Client: The target is a VOC family protein: MESDFDYQMPSYTTLMVHDLNISTRWYCDTLGFSLISQMPGAQGDPIMSHLRWAPHADLILMEEGPNSLIASIRGAGVTLNFTVLRESVDAIAERVRRDGNVQVSGPHDRPWNAREVIVIDPNGYRLNFTEPLRAPVDSDDLMNDVKKEITLN

The starting minibinder is: DLILISEKAEKISDNEYRSKVRSKDTGKDYYIYFKYIDPKGTYVEITAKDKDDNVKYRFFLFII

Co-folded model of the target and the binder:
């Protein structure tokens, strides 16, 4: 049986950034994106970074030119949402605050059963990292559930 | 999780450049092709291929 193996990119976002090196390091080291590749410019320095949050959840950072038209309105009305996969929202929030120089709101427990942190990236783009809010569990209730499972086996 | 960028892009035709990259996770090599679609150089097709010429991904950028 033949396999179908192109990596699909049915949707991806391009962000124009002030300093590609700074933004790439911040997205990868502070937020945990993977760097997939970079496109060099005429002088050899990178002008584009291809990042990946998760399979098929890709992000493109582009070095903005000196005449960018959108510098004062970056991402107005847009929030980029990322569901956390391998670490908690709290872990990301702590790392972002330790790194400094960006605005952070949260983590917050939301009425739609989510725990979220909103981060304004170094360029002004609004990012939201979200995970399901686990229902509060009384520690006694949890231990009783574990005991029942052990006893039934 | 970083891809190792091994060298600057190589010009392979009047409108096409190539870089070789290696996955840090798997050690596999890939070739990233940058093809300028328009005469002004404002629209770029980016294609990633493995060593057997299978297309892994493709997307487009406006540089302006």
């Amino acid at each position: 049986m033949e396999s179908d193996f192109d990596y699909q990119m049915p949707s991806y976002t391009t962000l124009m950034v002030h300093d590609l090196n700074i933004s790439t390091r911040w997205y990868c080291d502070t937020l945990g994106f993977s760097l997939i590749s970079q496109m060099p410019g005429a002088q050899g320095d990178p002008i584009m970074s291809h990042l990946r949050w998760a399979p098929h959840a890709d992000l493109i950072l582009m070095e903005e030119g000196p005449n960018s038209l959108i510098a004062s309105i970056r991402g107005a009305g847009v929030t980029l949402n990322f569901t956390v996969l391998r670490e908690s929202v709290d872990a990301i929030a702590e790392r972002v605050r330790r790194d400094g120089n960006v605005q952070v709101s949260g983590p917050h427990d939301r009425p739609w059963n989510a725990r979220e942190v909103i981060v304004i990236d170094p360029n002004g783009y609004r990012l939201n990292f979200t995970e399901p809010l686990r229902a509060p569990v009384d520690s006694d209730d949890l231990m009783n559930d574990v005991k029942k499972e052990i006893t039934l086996n | 999780d970083l891809i190792l960028i091994s060298e600057k892009a190589e010009k392979i035709s009047d409108n096409e450049y190539r870089s070789k990259v290696r996955s840090k996770d798997t050690g596999k090599d890939y070739y990233i092709y940058f093809k300028y679609i328009d005469p002004k150089g404002t629209y770029v097709e980016i294609t990633a291929k493995d060593k057997d010429d299978n297309v892994k991904y493709r997307f487009f950028l406006f540089i302006i």

Consultant: Every structure and effect on binding here is computed rather than measured.

Client: What does I46V/L61A do? Binder I46 grazes target M39 and M48, while L61 rests against target M48 and I60.

Consultant: Predicted binding is reduced, so the starting design remains the baseline. No reliable pose emerges. Both side chains shrink, probably leaving a hydrophobic patch poorly covered.

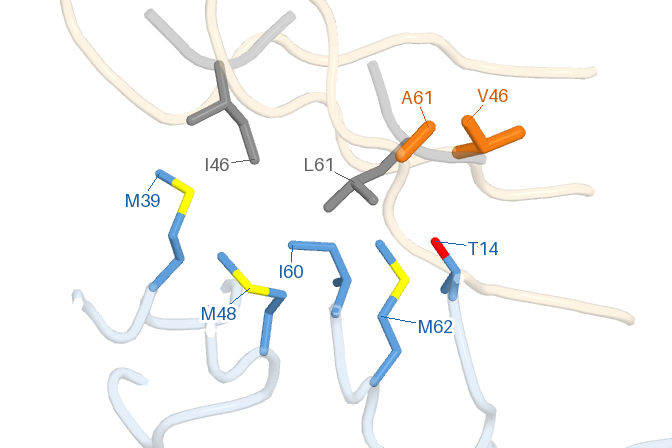
L61A/I46V near target M39, M48 and I60, with old side chains gray, new ones orange and target residues blue. Each close-up shows one of several predicted models, with close polar atoms joined by dashes; the discussion ignores those that don't recur across predictions.

Client: And K56L/F59Y? Binder K56 shares a backbone hydrogen bond with target Y7, and F59 sits among target M9, Y12, H50 and I60.

Consultant: This variant scores below the baseline, and its placement is uncertain. Leucine could keep the backbone bond, so one suspect is tyrosine's hydroxyl, which is costly to bury without a partner.

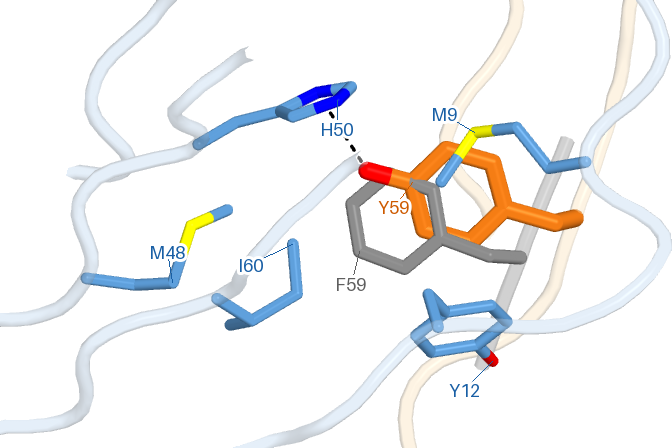
F59Y beside target M9, Y12, H50 and I60.

Client: What about Y57H/L61Q? Binder Y57 touches target Y7, M9 and I36 and hydrogen-bonds to target H50; L61 covers target M48 and I60.

Consultant: Predicted affinity falls, with no dependable pose. A smaller ring and a polar amide probably suit these largely nonpolar surfaces less well.

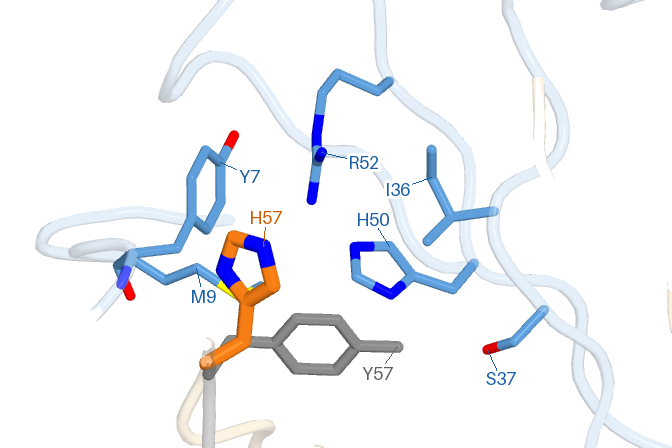
Y57H, overlaid on the earlier pose, near target Y7, M9, I36 and H50.

Client: How does I32V/F60M fare? Binder I32 touches target S37, and F60 hydrogen-bonds through its backbone to target Y12.

Consultant: Predicted binding is essentially unchanged, and the baseline stays. Both contacts survive, plausibly because valine still reaches and a backbone bond needs no particular side chain.

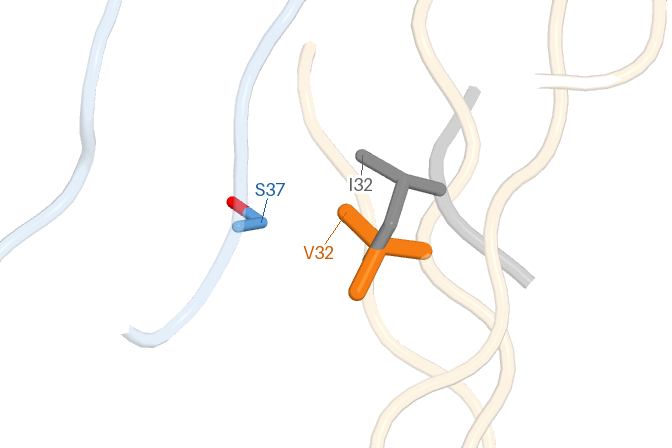
I32V beside target S37.

Client: And K56E/I63K? Binder K56 pairs with the backbone of target Y7, and I63 leans on target M62.

Consultant: Predicted binding is weaker, and no clear pose forms. Either the charge reversal or placing a charge beside methionine could be responsible.

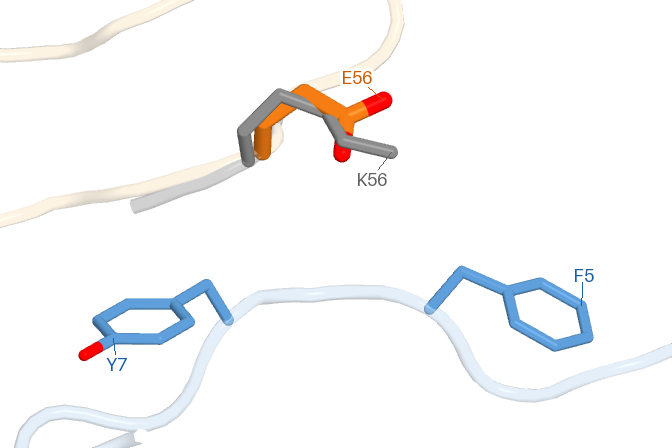
K56E, overlaid on the earlier pose, near target F5 and Y7.

Client: What about F34M/F59W? Binder F34 lies along target Q38, M39 and P40, while F59 occupies the site around target Y12 and H50.

Consultant: Predicted affinity is lower, without a trustworthy pose. Methionine gives up a flat ring and tryptophan may be too bulky, though their effects cannot be separated.

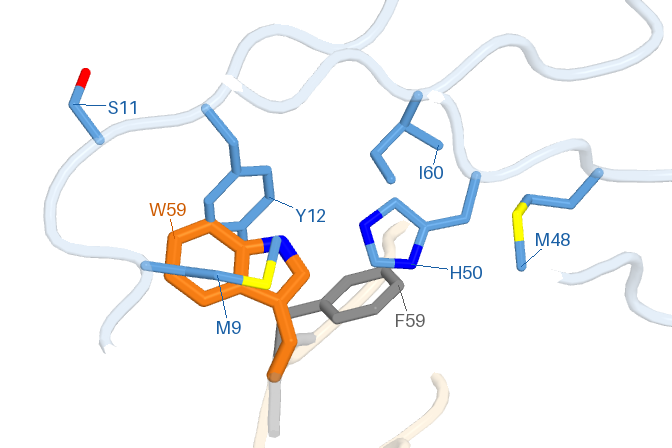
F59W, overlaid on the earlier pose, near target M9, Y12, H50 and I60.

Client: And L2F/L61D? Binder L2 has no lasting contact, whereas L61 meets target M48 and I60.

Consultant: It scores below the baseline and cannot be placed reliably. Burying aspartate's charge against hydrophobic residues is the likely cost.

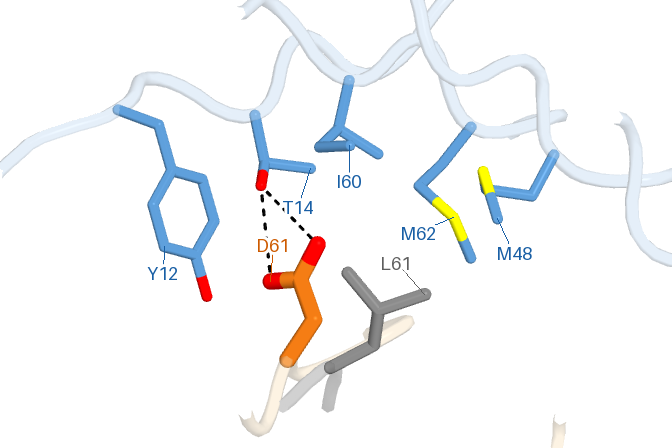
L61D near target M48, I60 and M62.

Client: What does L2Y/N54K do? Neither binder loop residue touches the target consistently.

Consultant: Predicted binding is improved, making this the baseline. Neither new side chain has a steady partner either, so the contacts do not explain the gain.

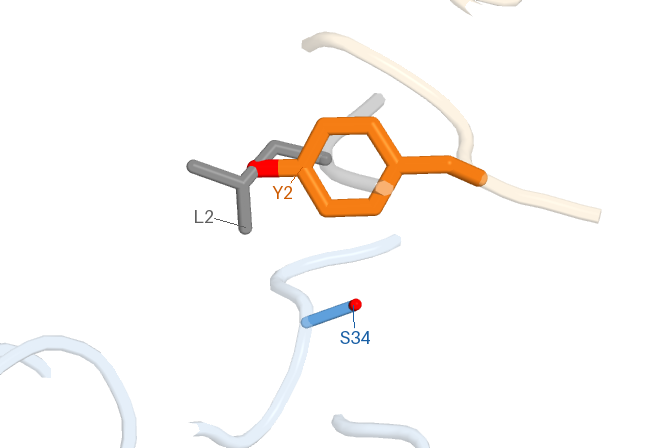
L2Y near target S34, with the old binder overlaid on the new pose.

Client: And D1E/I5V/K54L? Binder D1 forms a salt bridge with target R52, while I5 and K54 have no regular partners.

Consultant: Predicted affinity falls sharply, and the pose is unresolved. Glutamate keeps the charge, but its extra length might disturb the bridge; the other mutations could matter as much.

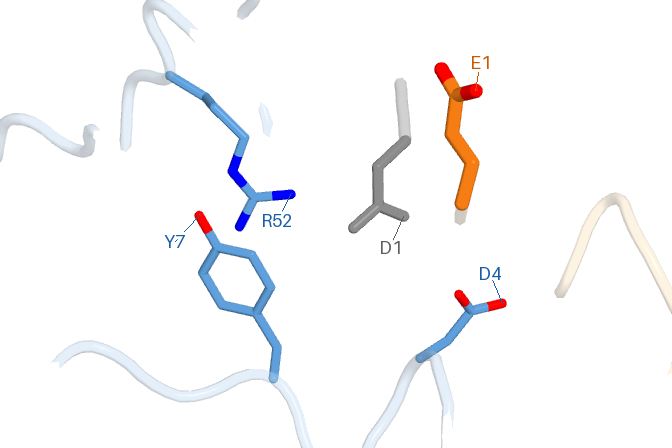
D1E near target D4, Y7 and R52.

Client: How about S19Q/I32V/D53G? Binder S19 just reaches target Q38, I32 touches target S37, and D53 has no stable contact.

Consultant: Predicted affinity rises, and all three carry forward. Binder Q19 hydrogen-bonds to the backbone of target Q38, V32 still meets target S37, and G53 stays free. Glutamine's longer reach plausibly helps, although it is never tested alone.

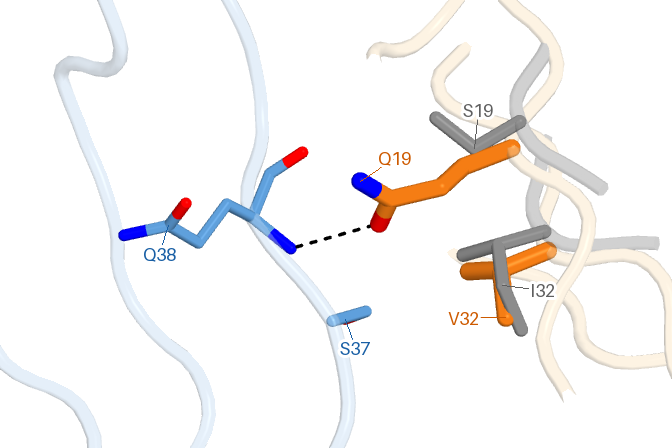
S19Q/I32V beside target S37 and Q38.

Client: And S6V/F60Y? Binder S6 lacks a steady partner, and F60 has its backbone bond to target Y12.

Consultant: This variant scores above the baseline and replaces it. Binder V6 nestles against target L35 and S37, and Y60 keeps the bond. Binder L4 now touches target I36, whose backbone hydrogen-bonds to binder Y30, though Y2 loses a contact with target S34. A more hydrophobic loop may settle better along this target strand.

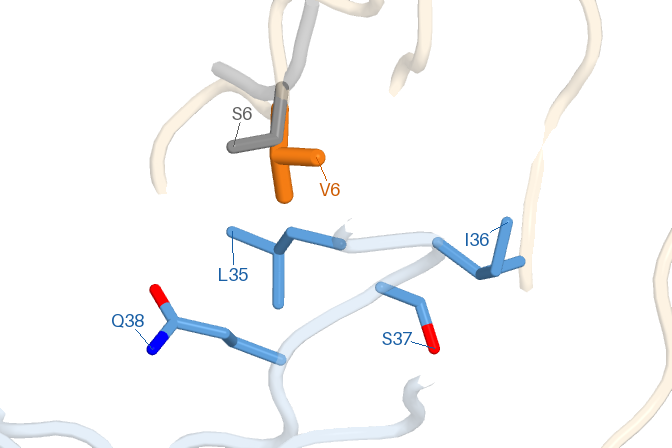
S6V beside target L35, I36, S37 and Q38.

Client: What about L4N/Y17W? Binder L4 rests on target I36, and Y17 on target P40.

Consultant: Predicted binding is stronger, so both join the baseline. Binder N4 hydrogen-bonds to the backbone of target L35, and W17 spans target P40 and G44. Binder V6 also reaches target Q38, and Y36 bonds to the backbone of target P40, while I63 leaves target M62. The amide and broader ring seem to suit exposed backbone and a proline-containing loop.

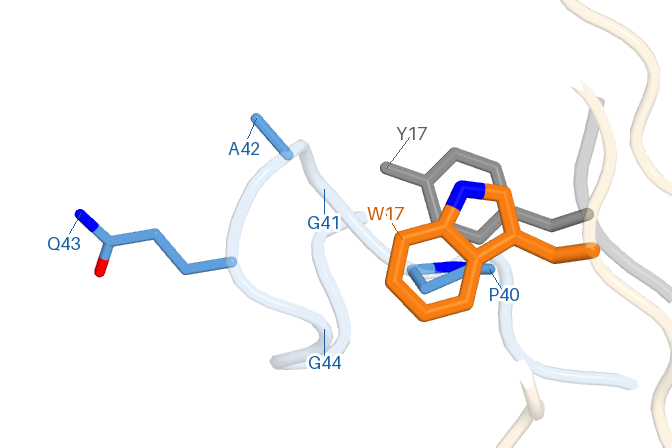
Y17W beside the target loop from P40 to G44.

Client: And Q19L/Y36D? These binder residues hydrogen-bond to the backbone of target Q38 and P40, respectively.

Consultant: Predicted binding is greatly reduced, with no credible pose. Leucine's side chain cannot hydrogen-bond, and aspartate is much shorter than tyrosine, so both links are probably lost.

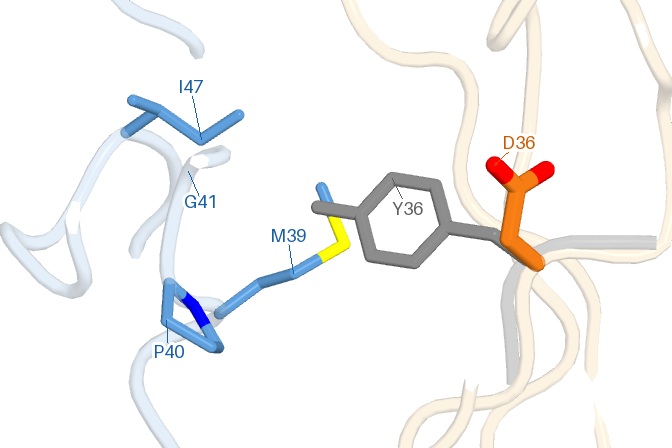
Y36D, overlaid on the earlier pose, near target M39, P40 and G41.

Client: How does V32K/F34I fare? Binder V32 touches target S37, and F34 covers target Q38 through P40.

Consultant: It scores far below the baseline and finds no settled position. A long charged side chain and the loss of an aromatic face likely spoil the close fit against this stretch.

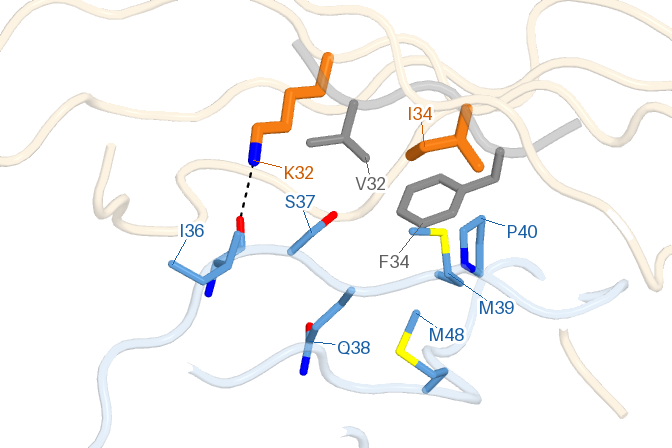
F34I/V32K near target S37, Q38, M39 and P40.

Client: And V6P/Y36Q? Binder V6 contacts target L35, S37 and Q38, while Y36 bonds to the backbone of target P40.

Consultant: Predicted affinity is much lower. Binder P6 keeps only target L35 and S37, and Q36 has no steady partner. Binder N4 loses its bond to target L35, and W17 slips off target G44. New contacts from binder F34 to target M48 and binder I63 to target M62 apparently cannot compensate. Proline may distort the loop, and glutamine may fall short of tyrosine's reach.

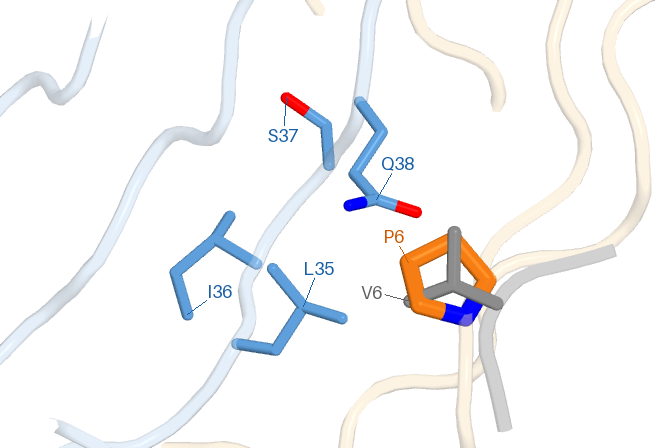
V6P beside target L35, S37 and Q38.

Client: What about K54G/F59R? Binder K54 has no persistent contact, and F59 sits among target M9, Y12, H50 and I60.

Consultant: Predicted binding is far weaker. Binder G54 stays free, and R59 retains only target M9. Binder Y57 loses target I36 and H50, and Y2 loses target C28, although L61 gains target M39. Arginine probably fills the phenylalanine site poorly and unsettles its neighbours.

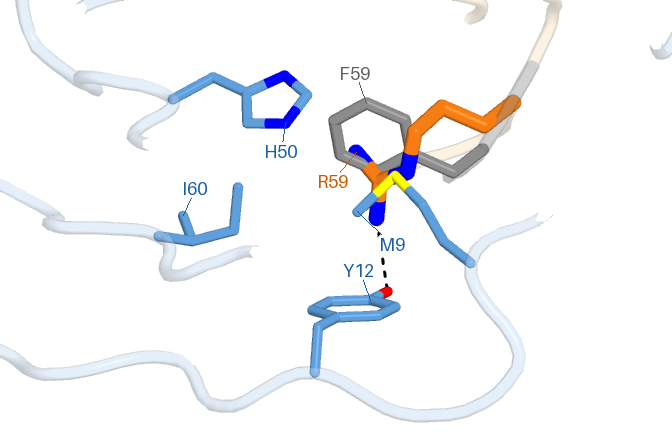
F59R near target M9, Y12, H50 and I60.

Client: And D1S/I3T? In this baseline, binder D1 only brushes target D29, and I3 skims target S34.

Consultant: Predicted affinity is higher, and both are kept. Binder S1 has no steady contact, while T3 and I5 lie against target L35. Binder N4 switches to a backbone-to-backbone bond with target L35 and touches target I36, as V6 releases target L35 and S37. The loop seems to reseat along the strand, perhaps helped by removing a negative charge near target D29.

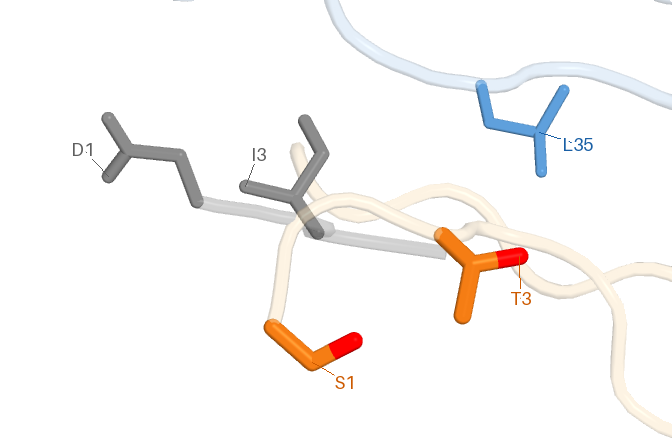
D1S/I3T near target L35, with the old binder overlaid on the new pose.

Client: Which design comes out best overall?

Consultant: That variant, which scores far above the start and has a confidently predicted interface. It carries D1S/L2Y/I3T/L4N/S6V/Y17W/S19Q/I32V/D53G/N54K/F60Y, giving: SYTNIVEKAEKISDNEWRQKVRSKDTGKDYYVYFKYIDPKGTYVEITAKDKDGKVKYRFYLFII

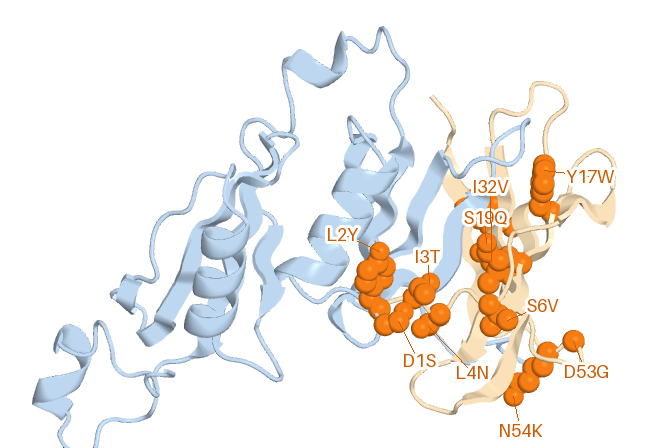
The final complex, with the target pale blue, the binder pale orange and mutated side chains as orange spheres.

Client: What does this target want from a binder?

Consultant: The predictions favor a hydrophobic core to the interface: binder Y57 and F59 around target M9 and H50, L61 on target M48 and I60, and F34 along target Q38 to P40. Binder positions 56 and 60 add backbone bonds, with 60 accepting phenylalanine, methionine or tyrosine.

Around that core, they favor a broad ring at binder position 17, a branched nonpolar residue at 32, long hydrogen-bonding side chains at 19 and perhaps 36, and an N-terminal loop hugging target L35. They disfavor charge at 32, 59, 61 or 63, smaller or more polar core residues, extra bulk at 59, and proline at 6. Because the mutations come in groups, each single-position preference remains an inference.